Client: The target is protein TonB from an unclassified Pseudoalteromonas, possibly a single domain of it: MYTNTQTDSPAKWVVKIEPKYPEDAAKNSVEGYLKFKAIVNEVGALERVEVIESVPKGVFEKEGLRALKLWRFKPALLSGRLVKVEYTNTLEWKL

The starting nanobody is: QVQLQESGGGLVQPGGSLRLSCAASGTIDRFSVMGWYRQAPGKERELVASIFILDETIYAESVEGRFTISRDNVKNTLYLQMNSLKPEDTAMYYCRDLLTNSWGQGTQVTVSS

Computed backbone of the complex, before any changes:
Amino acid sequence: MYTNTQTDSPAKWVVKIEPKYPEDAAKNSVEGYLKFKAIVNEVGALERVEVIESVPKGVFEKEGLRALKLWRFKPALLSGRLVKVEYTNTLEWKL
Amino acid sequence: QVQLQESGGGLVQPGGSLRLSCAASGTIDRFSVMGWYRQAPGKERELVASIFILDETIYAESVEGRFTISRDNVKNTLYLQMNSLKPEDTAMYYCRDLLTNSWGQGTQVTVSS
Repeated sequence: MYTNTQTDSPAKWVVKIEPKYPEDAAKNSVEGYLKFKAIVNEVGALERVEVIESVPKGVFEKEGLRALKLWRFKPALLSGRLVKVEYTNTLEWKL
Repeated sequence: QVQLQESGGGLVQPGGSLRLSCAASGTIDRFSVMGWYRQAPGKERELVASIFILDETIYAESVEGRFTISRDNVKNTLYLQMNSLKPEDTAMYYCRDLLTNSWGQGTQVTVSS
């Protein structure tokens, strides 16, 4: 397993589905974020998505994880091979 | 299962051009993830070019600027345009659908010195 800095060409986002704002959170003016780690695989999809931090807990996880399943990437390249790389990012919900 | 059939290989002089085609039994569109690989005698099969969703592309360093991967959604065909061919490009070329891990049987490209 590699990090993007260990590759000759890092994995790059191509399709980013913006997560929806949960209705209850929007009605109550709740903002927050979901920090996650995952693997960008050799076909440009996220796998093994793991929530590192979700603030507030229980508010954004369901929608965040749904959106992440739809994200697509250009895979990383190392020594002429498509490789899996670790990927981390933060989804934010702001009004 | 996707069935893949390559064509367009042949014998060509250095500096020449060939266009390889890969006909697919299934749909090829902007969400397909496909590629061309090659294997020279005594060497491991290596990536030549790959096309990802929304037509994002990756090329092996040795062919960048000379080869172009593309697809035709109407004909369900993947292409590899090979220009400025060198003897080092001599290999069996394979089409691959990365999502199903399906391979064609290959088409021979020979560049005579």

Where does it sit?

Consultant: On target strand residues Val14, Val15 and Arg72 to Lys74, and loop residues Glu42, Val43, Pro75, Leu77 and Gly80 to Leu82. The nanobody's CDR2 supplies most of the contact. Numbering is sequential along each chain, with no antibody scheme. Every structure and every gain or loss in binding here is a computed prediction, unconfirmed by measurement.

Client: Take the starting nanobody as the baseline. What do Phe52→Trp and Thr57→Asp do in CDR2?

Consultant: Predicted affinity falls sharply. Phe52 rests on target Pro75 and Leu82, and Thr57's backbone hydrogen-bonds to target Lys74. The mutant has no reliable pose; the larger ring may not fit.

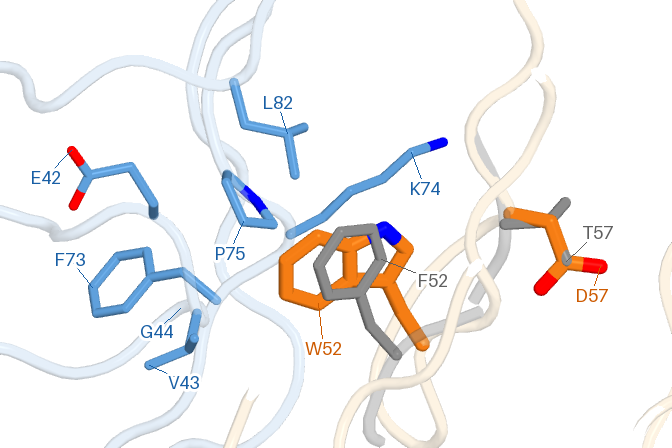
Phe52→Trp and Thr57→Asp laid onto the baseline pose near target Lys74, Pro75 and Leu82, with old side chains gray, new ones orange and target residues blue. Here and below, any dashes link polar atoms that lie close in one sampled model; the text counts only contacts that most of the models share.

Client: What about Val33→Thr in CDR1 with Leu54→Val?

Consultant: Predicted binding is reduced, and the placement becomes uncertain. Val33 lies against target Val43, and Leu54 covers target Val14 and Val15. The shorter valine may not reach that pair.

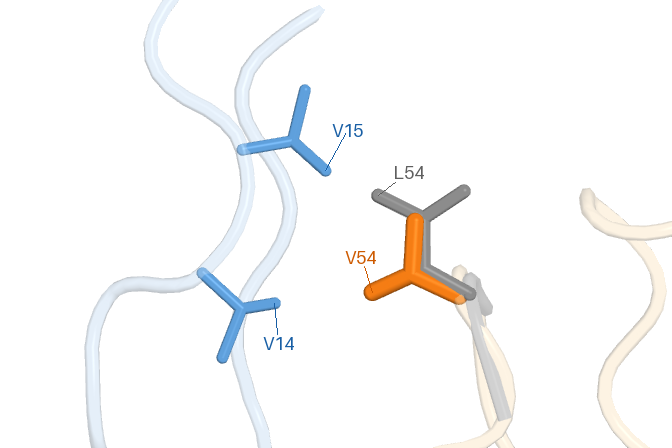
Leu54→Val beside target Val14 and Val15.

Client: And Phe52→Val with Ile53→Gln?

Consultant: The pair is predicted to be very damaging. Ile53 touches target Val14, Val15 and Arg72. Losing the neighboring ring while making this position polar plausibly weakens the hydrophobic contact, though no dependable pose shows it.

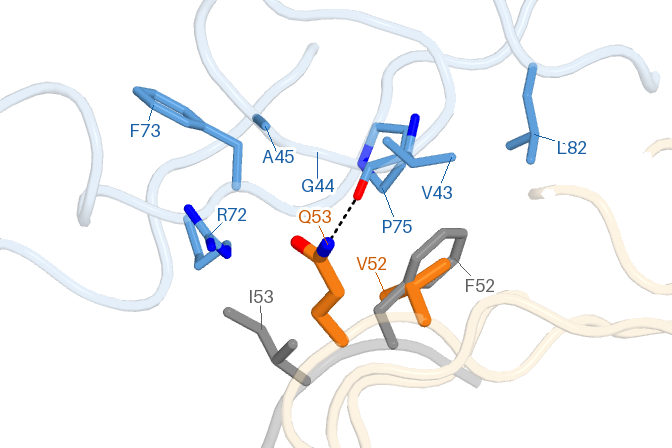
Ile53→Gln and Phe52→Val near target Arg72, Pro75 and Leu82.

Client: Suppose we combine Ile53→Met, Ile58→Val and, in CDR3, Leu98→Trp?

Consultant: Predicted affinity decreases steeply, with no settled pose. Ile58 lies across target Lys74, Pro75 and Leu77, while Leu98 only grazes target Glu42, Val43 and Leu82. All three stay hydrophobic, so shape may be the problem.

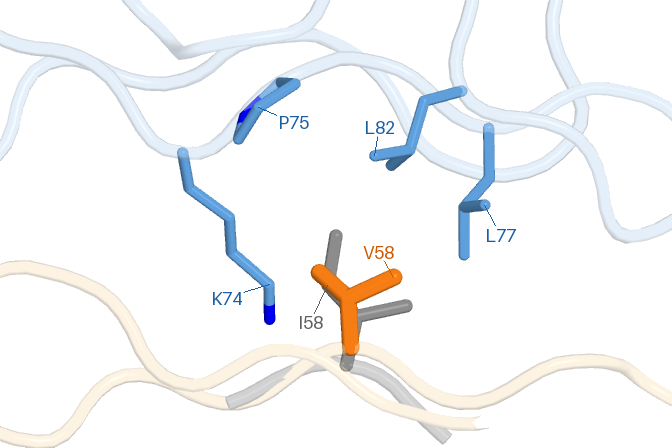
Ile58→Val near target Lys74, Pro75 and Leu77.

Client: How do Phe52→Met and Leu98→Val fare?

Consultant: Predicted binding is greatly reduced, and the docking is unclear. Flexible methionine may be a poor substitute for a flat ring against target Pro75, but the valine could contribute too.

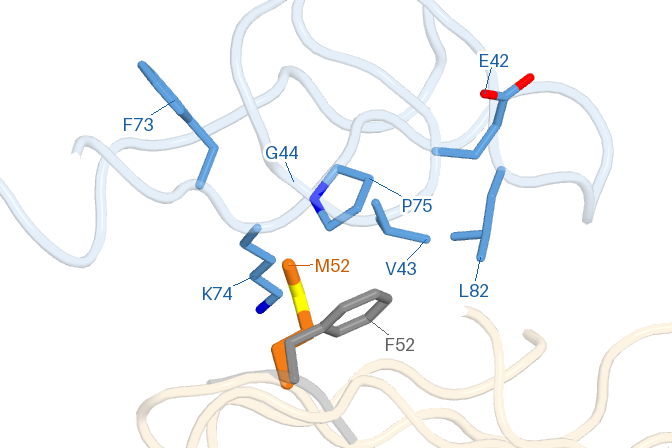
Phe52→Met laid onto the baseline pose near target Pro75 and Leu82.

Client: What happens with Leu98→Pro and Leu99→Gln?

Consultant: Predicted affinity drops a long way. Leu99 leans on target Val43 in the baseline, and the mutant cannot be placed reliably. Proline restricts the backbone and might distort this short CDR3.

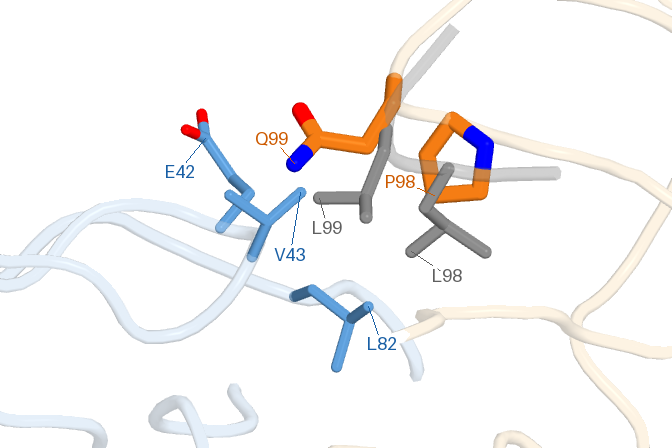
Leu98→Pro and Leu99→Gln near target Glu42, Val43 and Leu82.

Client: And Glu56→Tyr with Leu98→Val?

Consultant: That is predicted to be damaging. Glu56 sits against target Val14, where a bulky ring might be awkward. Without a trustworthy pose, neither edit can be singled out.

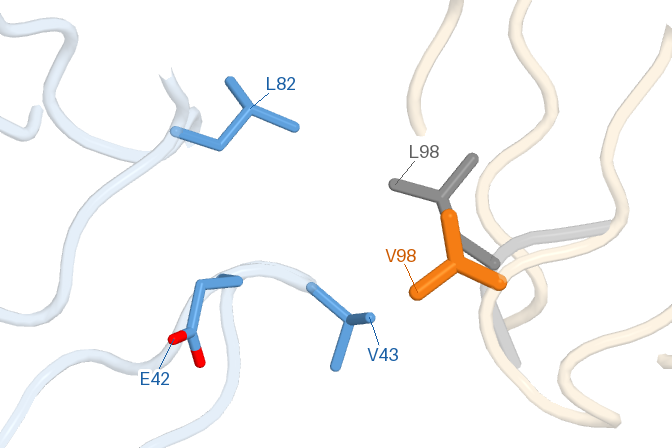
Leu98→Val laid onto the baseline pose near target Glu42, Val43 and Leu82.

Client: What of Phe52→Lys with Leu54→Ser?

Consultant: Predicted affinity plunges, and no clear pose emerges. Both original side chains cover nonpolar target surface, which a charge and a small hydroxyl probably serve poorly.

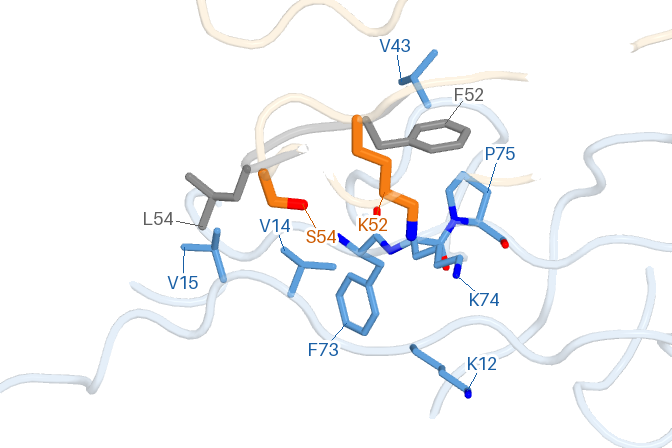
Phe52→Lys and Leu54→Ser laid onto the baseline pose near target Val14, Val15 and Pro75.

Client: How about Val33→Asn, Phe52→Tyr and Leu99→Asn?

Consultant: Together they are predicted to be highly damaging. The arrangement is unresolved, but each adds a polar group where the baseline meets target Val43, Pro75 or Leu82, and burying those groups could be costly.

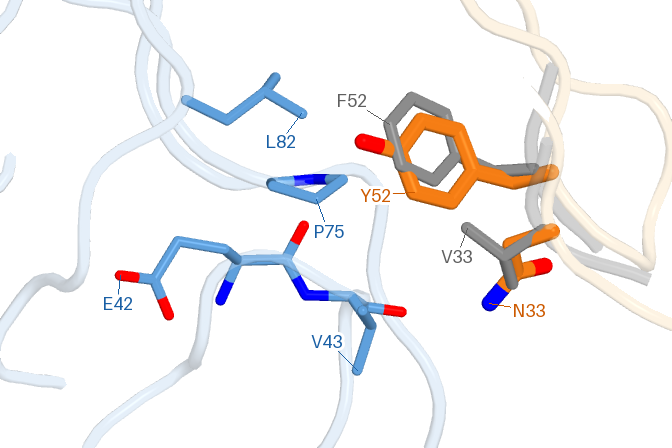
Phe52→Tyr and Val33→Asn laid onto the baseline pose near target Val43, Pro75 and Leu82.

Client: And Phe52→Val, Ile53→Leu and Leu98→His?

Consultant: Predicted binding is much reduced, without a credible pose. As in the earlier mutant with Val52, the ring over target Pro75 is gone, which makes it a suspect.

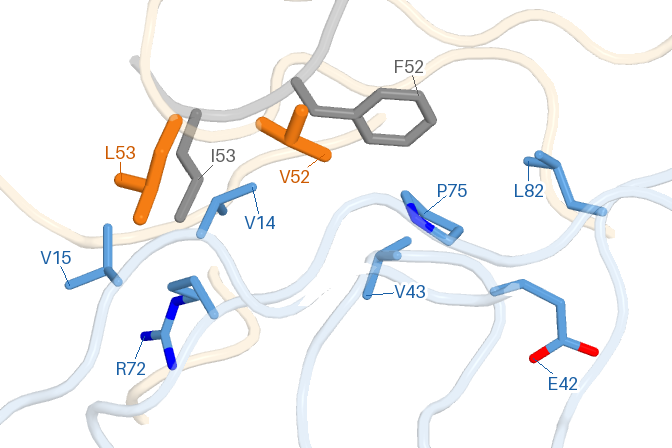
Ile53→Leu and Phe52→Val near target Val14, Arg72 and Pro75.

Client: What follows from Ile53→Arg, Leu98→Ile and Leu99→Val?

Consultant: A large decrease in predicted affinity. The new arginine would sit near target Arg72, so repulsion is plausible, although the position of the nanobody is too uncertain to tell.

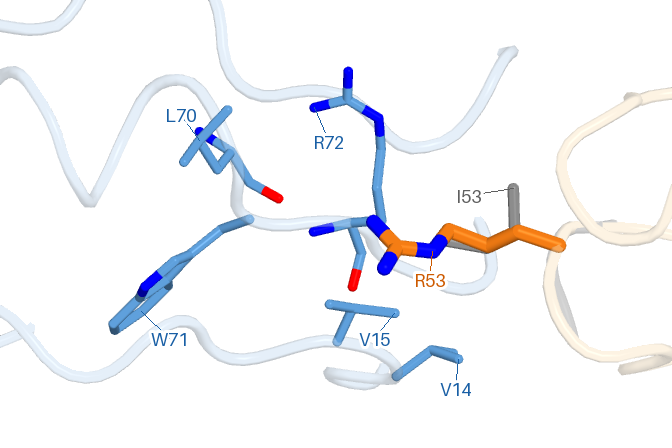
Ile53→Arg laid onto the baseline pose near target Val14, Val15 and Arg72.

Client: What about Phe52→Tyr with Tyr59→Asp in CDR2?

Consultant: Predicted affinity falls heavily, leaving no firm pose. Tyr59 merely brushes target Leu77. Even an added hydroxyl on ring 52 may fit badly, or the aspartate may unsettle the nanobody itself.

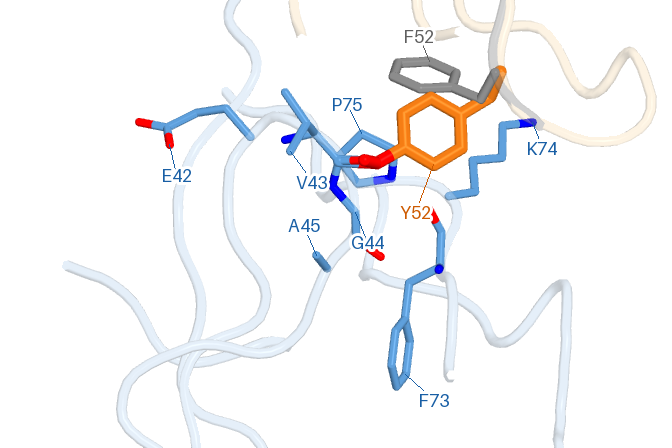
Phe52→Tyr near target Val43, Lys74 and Pro75.

Client: And Ser32→Asp in CDR1 with Ile53→Ala?

Consultant: Predicted affinity rises, and this mutant becomes the baseline. Ala53 keeps the contact with target Arg72 but gives up target Val14 and Val15. Neither serine nor aspartate at 32 makes steady contact. Less bulk might let CDR2 settle, or the acid might complement Arg72 from a distance; the contacts alone do not explain the gain.

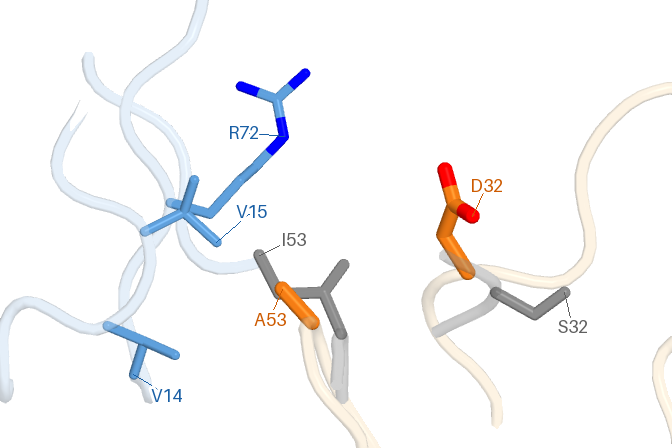
Ile53→Ala and Ser32→Asp near target Val14, Val15 and Arg72.

Client: From there, what do Val33→Ala, Glu56→Ser and Leu99→Asn do?

Consultant: They are predicted to be advantageous, and all three enter the baseline. Ala33 still meets target Val43, which Asn99 now only skims. Glu56 had contact with target Val14 and a salt bridge to target Lys74; Ser56 simply rests against Lys74.

Elsewhere, the nanobody's Phe52 reaches target Val43 and its Asp32 forms a salt bridge with target Arg72, though its Arg30 also nears that like charge. Smaller side chains may permit closer seating, but no single edit can take the credit.

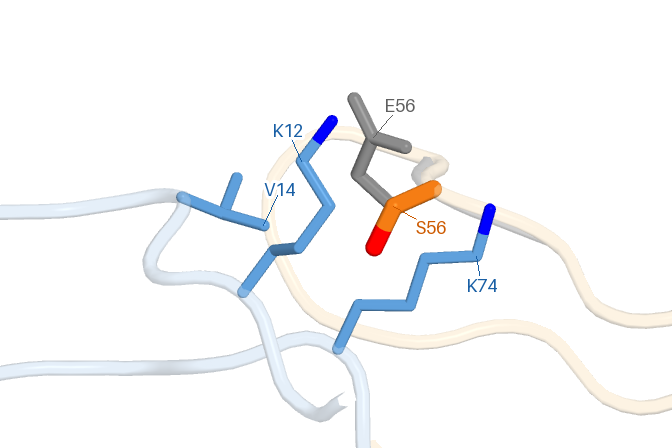
Glu56→Ser near target Lys12, Val14 and Lys74.

Client: How do Ser50→Arg and Leu54→Ile in CDR2 compare?

Consultant: Predicted binding is severely reduced, with no convincing pose. Ser50 just grazes target Leu82 and may lack room for arginine. Isoleucine branches earlier than leucine and could fit target Val14 and Val15 less well.

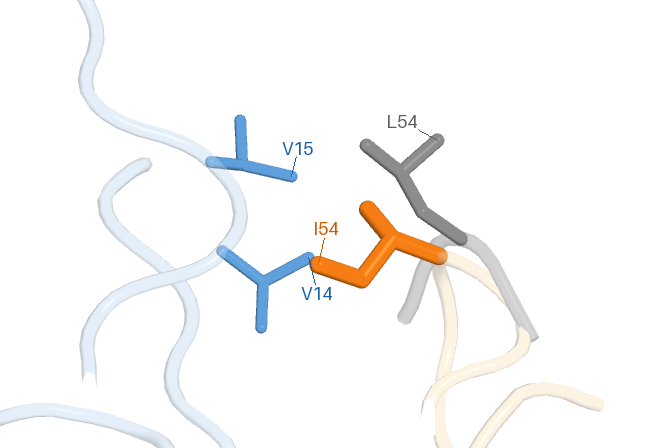
Leu54→Ile laid onto the baseline pose beside target Val14 and Val15.

Client: And Asp32→Phe, Phe52→Trp and Ser56→Val?

Consultant: Predicted affinity decreases markedly, and the docking is ambiguous. Phenylalanine cannot keep the salt bridge to target Arg72, and all three edits add bulk that may crowd the interface.

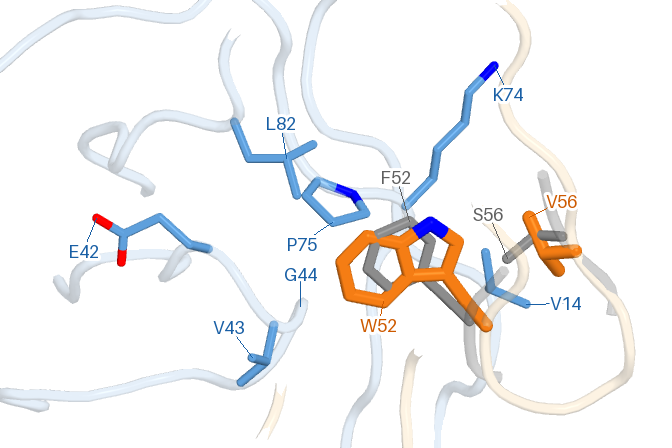
Phe52→Trp and Ser56→Val near target Val43, Lys74 and Pro75.

Client: What about Ser50→Gly with Ile58→Thr?

Consultant: Predicted binding is improved, so both join the baseline. Gly50 loses the faint touch on target Leu82. Where Ile58 pressed on target Lys74, Pro75 and Leu77, Thr58 only brushes Leu77 and Leu82, and the nanobody's Phe52 leaves target Val43. These lost contacts do not account for the improvement; relief of crowding is one possibility.

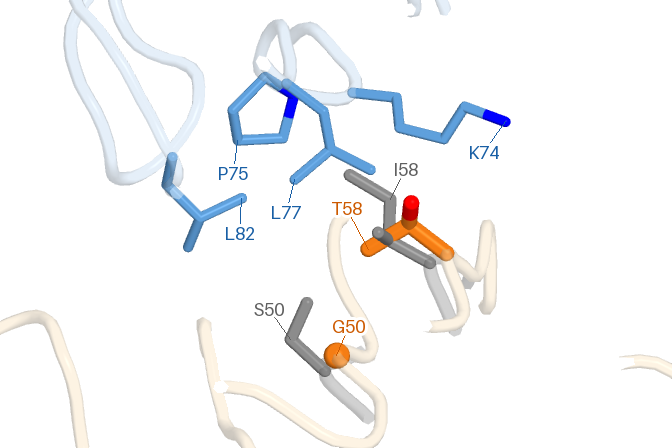
Ile58→Thr and Ser50→Gly near target Lys74, Leu77 and Leu82.

Client: And Ala53→Ser, Thr57→Ile and Thr58→His?

Consultant: The set is predicted to be strongly damaging, and no pose is dependable. Residue 57 bonds to target Lys74 through its backbone, so any effect on that bond would be indirect, perhaps through a shifted CDR2.

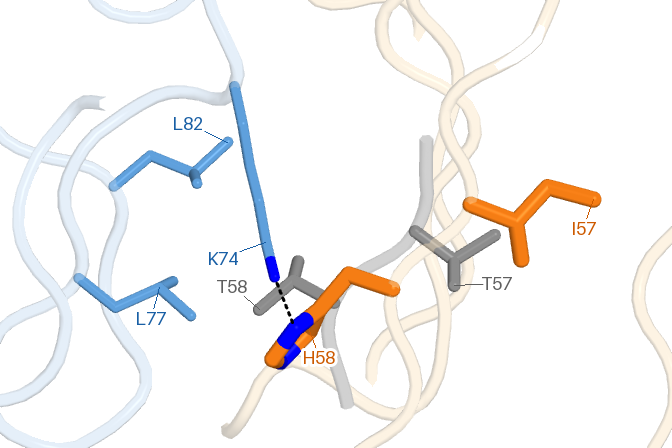
Thr58→His and Thr57→Ile near target Lys74, Leu77 and Leu82.

Client: What do Ala53→Pro and Thr58→Leu give?

Consultant: Predicted affinity falls substantially. Pro53 adds target Val14 to its Arg72 contact, and Leu58 lies firmly on target Lys74, Leu77 and Leu82. The nanobody's Leu98 gains target Leu82, but its Phe52 trades that residue for target Lys74, and its Ala33 loses target Val43. The added contacts may come at the expense of more useful ones.

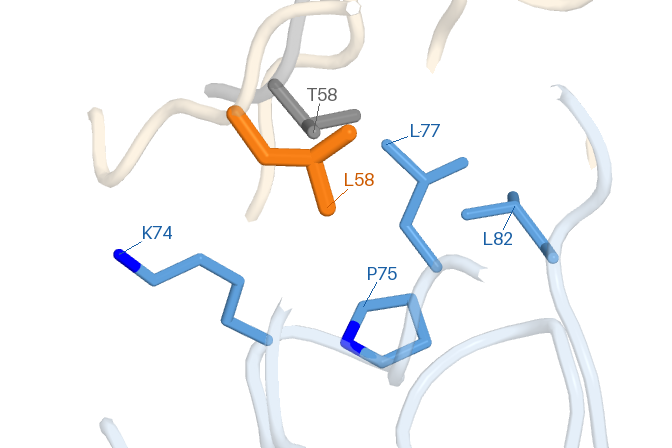
Thr58→Leu near target Lys74, Leu77 and Leu82.

Client: Which design comes out best?

Consultant: The baseline carrying Ser32→Asp, Val33→Ala, Ser50→Gly, Ile53→Ala, Glu56→Ser, Ile58→Thr and Leu99→Asn. Its predicted binding is far better than at the start, with moderate confidence in the interface.

Its sequence is: QVQLQESGGGLVQPGGSLRLSCAASGTIDRFDAMGWYRQAPGKERELVAGIFALDSTTYAESVEGRFTISRDNVKNTLYLQMNSLKPEDTAMYYCRDLNTNSWGQGTQVTVSS

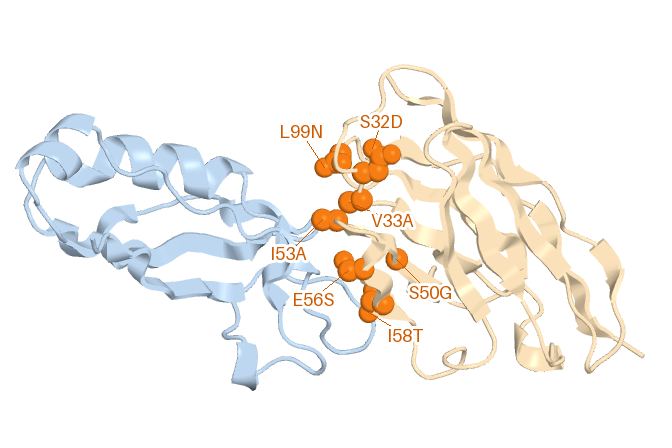
The final complex, with the target pale blue, the nanobody pale orange and side chains that differ from the start as orange spheres.

Client: So what does this target want from a binder?

Consultant: The predictions favor a hydrophobic core: Phe52 on target Pro75 and Leu82, Leu54 on target Val14 and Val15, and framework Leu47 on target Leu82. Polar support comes from Thr57's backbone bond to target Lys74 and framework Glu44's salt bridge to target Arg81.

Around that core they favor small side chains: Ala33 against target Val43, Ala53 against target Arg72, Ser56 against target Lys74, and Gly50 and Thr58 with little or no contact. Asp32 may complement target Arg72, though that salt bridge does not persist in the final model.

They disfavor replacing Phe52, Leu54, Thr57 or Leu98, and putting bulky or positive side chains at 50 or 53. Because the edits always come in groups, these are tendencies rather than isolated effects, and extra contact alone does not ensure better predicted binding.